The target is NrdC.

Target sequence: MSKSPGGTVIYTRTGCPYCTKIKEVYNMNGWTFTEYQLNVQYTRAQFKQEFGPNATFPQVVINGQKMGGCTETVKYLRESKLL

Starting minibinder sequence: LSQAEMEALAARFIRRVEREKASASSELALMDRIARDILRANGLSASPSSIEKFINKALDYAEDMADRGINLVN

All structures and binding outcomes described here come from computational prediction, not measurement.

The first mutant, D32P+E63I, replaces binder Asp32 in helix 2, which hydrogen-bonds to target Tyr18, and binder Glu63 in helix 3, which forms a salt bridge with target Arg13. Predicted binding moves downward relative to the starting design, which remains the current lead. The mutant cannot be placed reliably on the target. Both polar groups are gone and proline may distort the helix, but these effects cannot be separated.

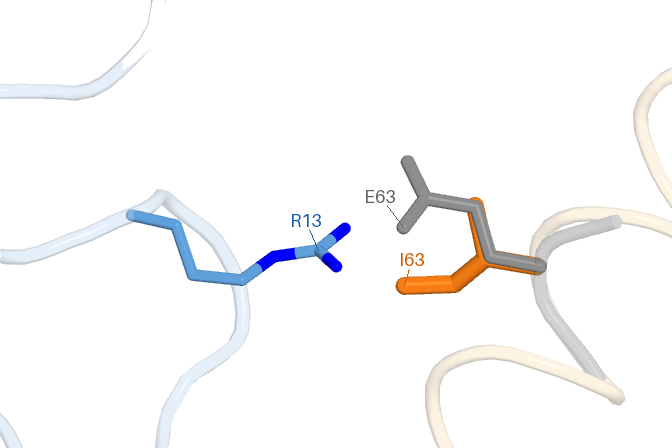
E63I is shown near target Arg13, with the old side chain gray, the new one orange and the target blue. In every panel, a dashed line is a polar contact in that particular model; only those that persist from model to model count as bonds in the text.

D32E+I55V changes two binder residues that meet target Tyr18: Asp32 through a hydrogen bond, and Ile55, in helix 3, through nonpolar contact. With these mutations, the current lead is predicted to be outperformed by a wide margin, and both are carried forward. Glu32 keeps the hydrogen bond and also lies against the tyrosine, while Val55 preserves its contact. Glutamate's extra methylene may improve the fit around the ring, although this pair alone cannot assign the credit.

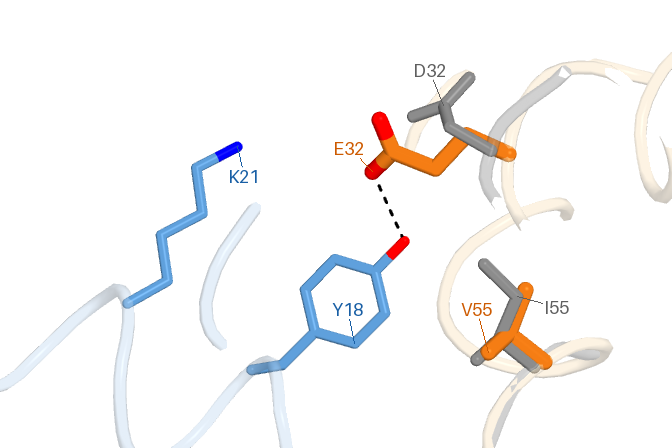
D32E+I55V is shown with target Tyr18 and Lys21.

D60E lengthens binder Asp60, a helix 3 residue that forms a salt bridge with target Arg13. The prediction amounts to a gain for binding, and this mutant becomes the current lead. Glu60 makes the same salt bridge, so the contacts alone do not explain the gain. The longer side chain may reach the arginine more easily.

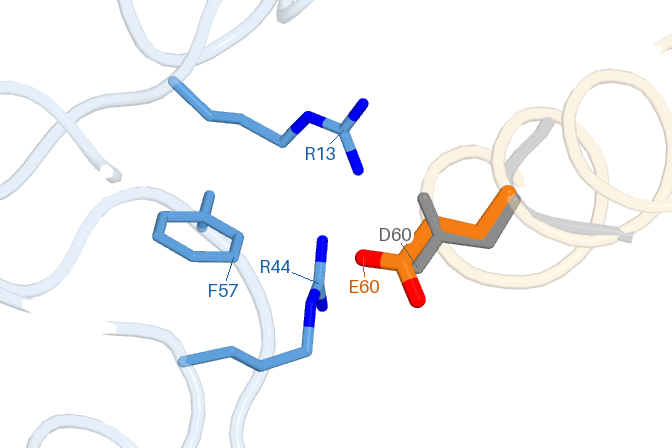
D60E is shown with target Arg13, Arg44 and Phe57.

L59M replaces binder Leu59, which rests against target Pro17 from helix 3. The mutant's modelled grip on the target is looser than before, and leucine is retained. Met59 leaves the proline and only grazes target Gly15. Branched leucine probably covers the proline ring better than the flexible, unbranched methionine.

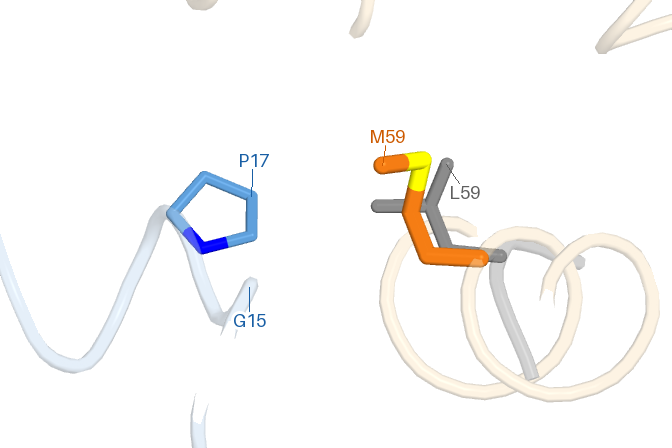
L59M is shown with target Gly15 and Pro17.

E32Y+I51H alters binder Glu32, which both hydrogen-bonds to and lies against target Tyr18, and binder Ile51, which brushes the same residue from helix 3. Per the model, binding drops sharply relative to the current lead. Tyr32 makes only faint contact with the target tyrosine, and His51 has no stable partner. Binder Ser49 trades its hydrogen bond to target Glu72 for contact with Thr71, and binder Glu52 gains contact with target Gly69. Losing the Glu32 interactions is a plausible cause, though the histidine may contribute.

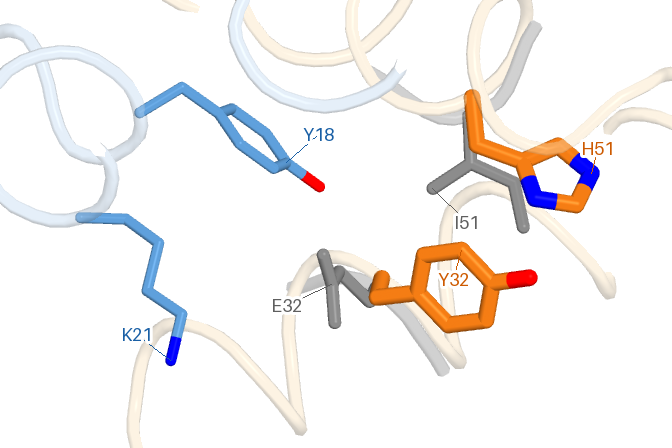
E32Y+I51H is shown with target Tyr18 and Lys21.

V55I+I70L restores isoleucine in place of binder Val55, beside target Tyr18, and changes binder Ile70, a loop residue without lasting target contact. With this pair, the current lead is predicted to be roughly matched, and it stays in place. Ile55 still meets the tyrosine, Leu70 remains unengaged, and binder Leu28 loses a contact with target Lys21. Position 55 appears to accept either branched residue, which suggests that D32E supplies most of the gain from D32E+I55V.

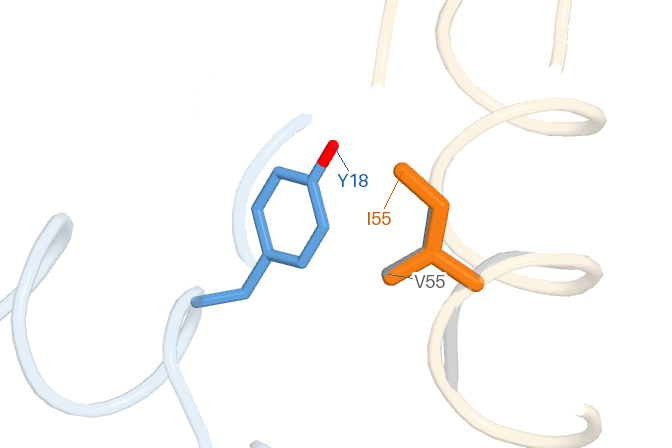
V55I is shown with target Tyr18.

L28V+K57T shortens binder Leu28, which lies against target Tyr18 and Lys21 from helix 2, and binder Lys57, which contacts target Thr56 from helix 3. The computed result is a loss for binding, and neither mutation is kept. Val28 merely skims target Pro17, and Thr57 scarcely reaches target Thr56. Both side chains may be too short to maintain the packing, and their beta branching is also less favorable in helices.

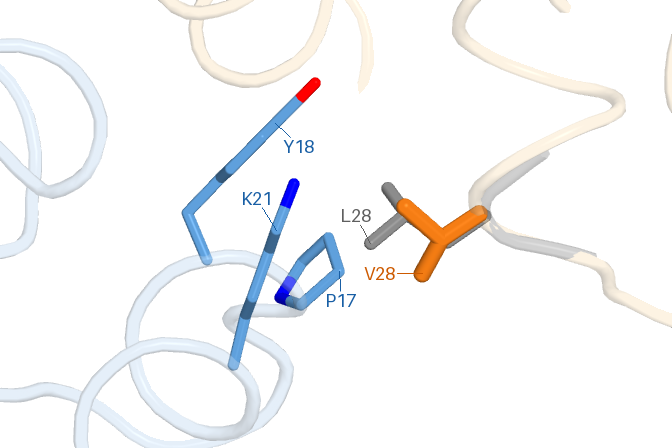
L28V is shown with target Pro17, Tyr18 and Lys21.

E52Y+E63M replaces two glutamates in binder helix 3. Glu52 sits against target Tyr18 and Cys70 and hydrogen-bonds to the backbone of Cys70 and Thr71 and to the Thr71 side chain, despite the like charge of nearby target Glu72. Binder Glu63 pairs with target Arg13. The mutant's predicted hold is far looser than that of the current lead, and no reliable binding arrangement emerges. A carboxylate suits the backbone amides exposed at the start of a helix, a role that tyrosine probably cannot fill at position 52. Removing the charge at position 63 may add to the damage.

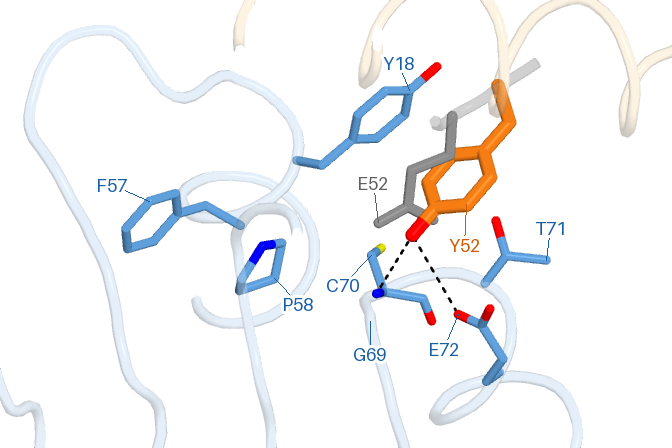
E52Y is shown with target residues including Tyr18, Cys70, Thr71 and Glu72.

L28Q+S49K changes binder Leu28, next to target Tyr18 and Lys21, and binder Ser49, which hydrogen-bonds to target Glu72 from helix 3. Modelled binding moves downward, so the current lead stands. Lys49 lies along the target glutamate and forms a salt bridge with it, and binder Glu32 gains another with target Lys21. Gln28, however, only brushes target Pro17 and Tyr18. The added charge pairs apparently do not offset the lost leucine packing.

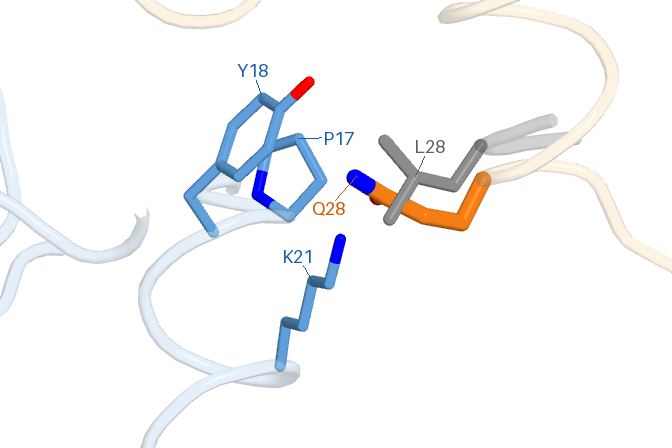
L28Q is shown with target Pro17, Tyr18 and Lys21.

S49Y+E52D enlarges binder Ser49, the partner of target Glu72, and shortens binder Glu52, which hydrogen-bonds to target Cys70 and Thr71. If these mutations are made, the current lead is expected to remain the better binder. Tyr49 rests on target Thr71 and Glu72, while Asp52 keeps the bonds to Thr71 but no longer reaches Cys70. Binder Lys57 also loses target Thr56, and binder Glu60 loses target Arg13. Reach, as well as charge, probably matters at position 52, although the bulky tyrosine could also shift the helix.

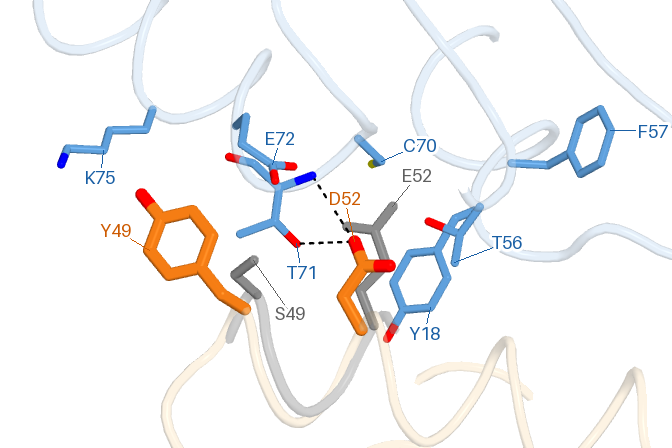
S49Y+E52D is shown with target residues including Tyr18, Cys70, Thr71 and Glu72.

P48M+L59H replaces binder Pro48, which lightly touches target Thr71 from helix 3, and binder Leu59, which covers target Pro17. The pair reads as a predicted loss for binding and is not retained. Met48 stays marginal and His59 still contacts the target proline, so the contacts offer no clear explanation. The more polar histidine may be a poorer match than leucine for that nonpolar ring.

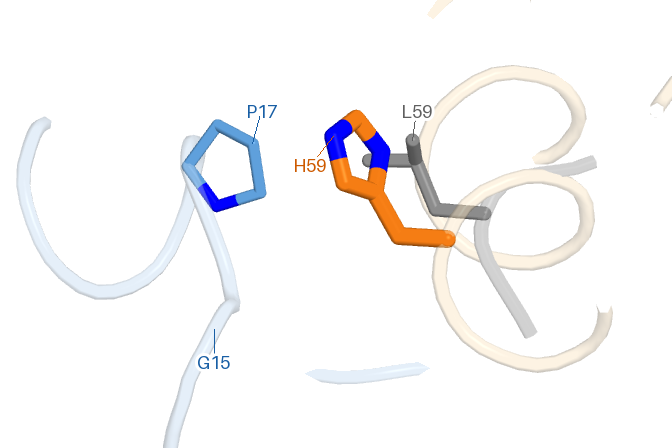
L59H is shown with target Gly15 and Pro17.

M31I+P48I substitutes isoleucine for binder Met31, which lies against target Pro17 from helix 2, and for binder Pro48, at the edge of target Thr71. The mutant's computed grip is much looser than before, and the current lead is unchanged. Ile48 makes fuller contact with the threonine, but Ile31 hardly reaches the target proline, and binder Ser49 loses its hydrogen bond to target Glu72. Methionine's length may be needed at position 31, though a disturbance from Ile48 cannot be excluded.

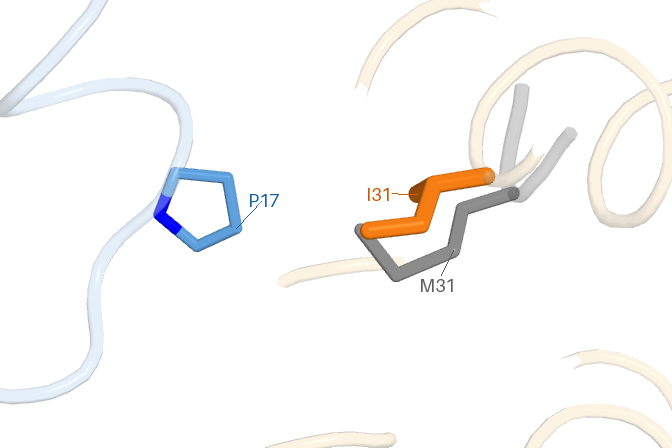
M31I is shown with target Pro17.

E52V+N56I changes binder Glu52, with its hydrogen bonds to target Cys70 and Thr71, and binder Asn56 in helix 3, which contacts target Thr56 and hydrogen-bonds to the backbone of target Phe57. Per the model, binding falls far below that of the current lead. The predicted complex is too uncertain for contacts to be assigned. Neither new side chain can form hydrogen bonds, so polar backbone groups on the target are probably left without partners.

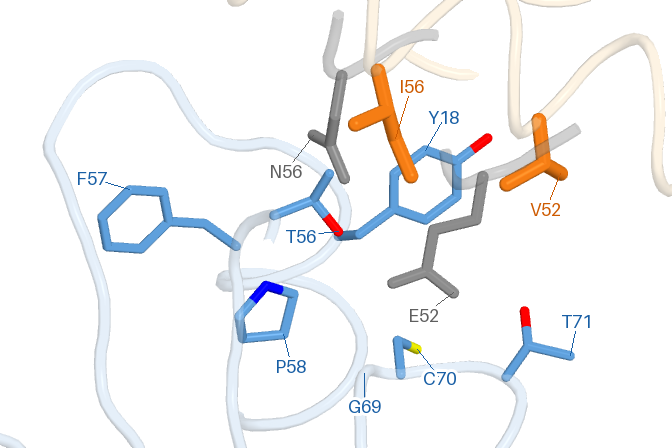
E52V+N56I is shown with target residues including Thr56, Phe57, Cys70 and Thr71.

P48Y puts an aromatic ring in place of binder Pro48, which has only glancing contact with target Thr71. With this mutation, the current lead is expected to be about equalled, and it is not replaced. Tyr48 touches the threonine just as lightly, and binder Leu28 loses contact with target Lys21. Position 48 seems peripheral and able to accept bulk, which points to L59H and M31I as the likelier causes of the losses in their respective pairs.

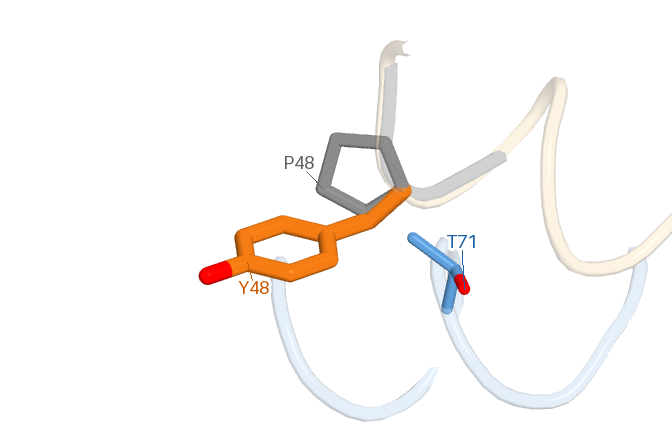
P48Y is shown with target Thr71.

A10H+N56S changes binder Ala10 in helix 1, which has no persistent target contact, and binder Asn56, which meets target Thr56 and the Phe57 backbone. The modelled effect is a gain for binding, and both mutations enter the current lead. His10 remains unengaged, while Ser56 keeps the threonine contact without the backbone hydrogen bond. Binder Lys57 gains a hydrogen bond to the backbone of target Asn54, binder Glu60 switches from target Arg13 to Arg44, and binder Leu28 loses target Lys21. The smaller serine may let helix 3 settle differently against the target loop, but its effect is not isolated from that of His10.

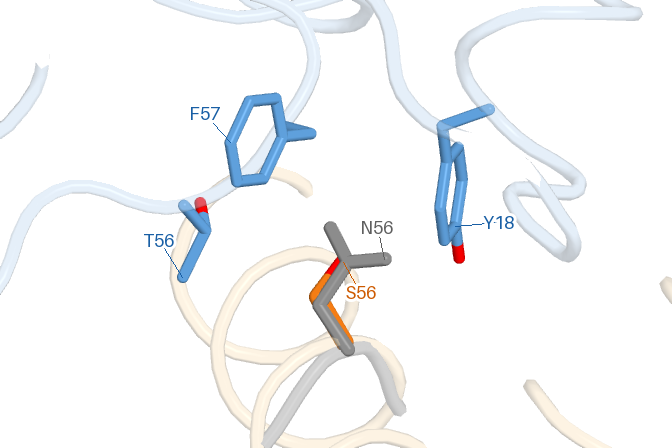
N56S is shown with target Tyr18, Thr56 and Phe57.

L28D+E60D places aspartate at binder Leu28, which lies against target Tyr18, and at binder Glu60, now paired with target Arg44. The mutant's predicted hold on the target is far weaker than before, and it is set aside. Asp28 leaves the tyrosine and only grazes target Pro17 and Lys21, while Asp60 pairs with target Arg13. Binder Glu32 and Lys53 gain salt bridges with target Lys21 and Glu72, respectively, and binder Glu52 gains contact with target Gly69. New charge pairs again seem unable to replace leucine packing, and the shorter acid at position 60 probably adds to the loss.

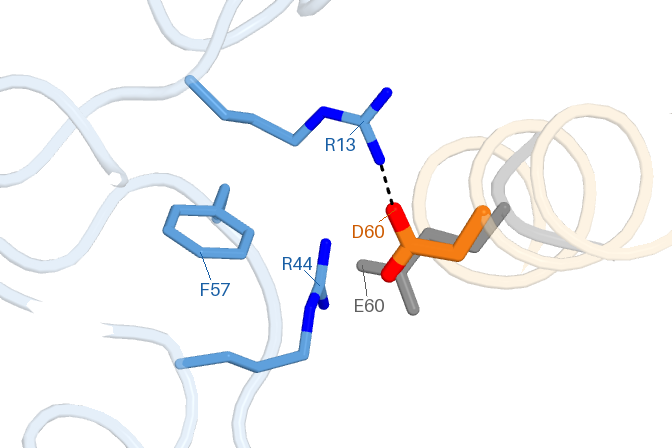
E60D is shown with target Arg13, Arg44 and Phe57.

E52A reduces the side chain of binder Glu52, which contacts target Tyr18 and hydrogen-bonds to target Cys70 and Thr71, to a methyl group. Computed binding moves steeply downward relative to the current lead. Ala52 retains only the tyrosine contact. This single mutation isolates the importance of the glutamate, whose hydrogen bonds and packing apparently outweigh any repulsion from target Glu72.

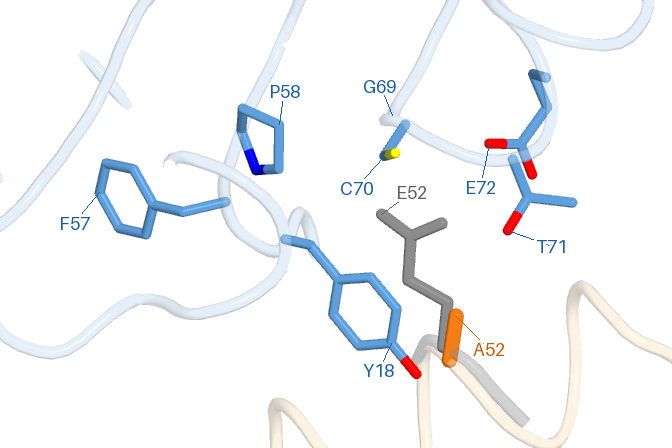
E52A is shown with target residues including Tyr18, Cys70, Thr71 and Glu72.

The best design overall carries A10H+D32E+I55V+N56S+D60E. It is predicted to bind far better than the starting design, and its interface is modelled with confidence.

Final sequence: LSQAEMEALHARFIRRVEREKASASSELALMERIARDILRANGLSASPSSIEKFVSKALEYAEDMADRGINLVN

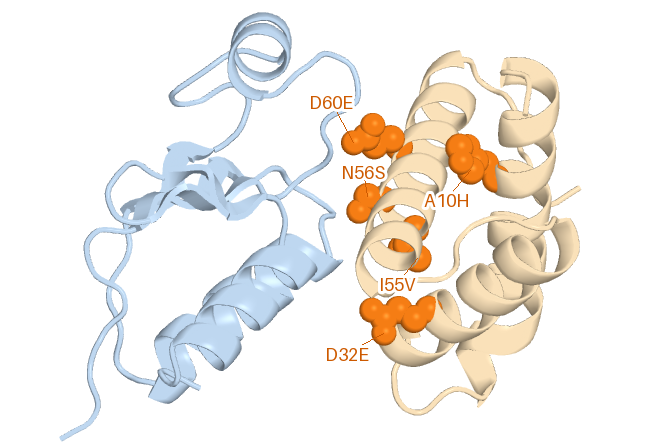
The final complex is shown with the target pale blue, the binder pale orange and the side chains that differ from the start as orange spheres.

For NrdC, the predictions favor a binder anchored by glutamate at position 52, long enough to hydrogen-bond to both target Cys70 and Thr71. Target Tyr18 is best surrounded by binder Leu28, a hydrogen-bonding Glu32, and valine or isoleucine at position 55, while target Pro17 suits the nonpolar binder residues Met31 and Leu59. Along the target loop containing Asn54 and Thr56, the favored binder has a small Ser56, tested only together with His10, and a long Lys57. Binder Glu60 and Glu63 supply negative charge for target Arg44 and Arg13, respectively. Binder positions 48 and 70 appear more permissive. The predictions argue against shortening or removing the acid at position 52, placing proline or tyrosine at position 32, and giving up the nonpolar packing around target Pro17 and Tyr18, even when extra salt bridges form elsewhere.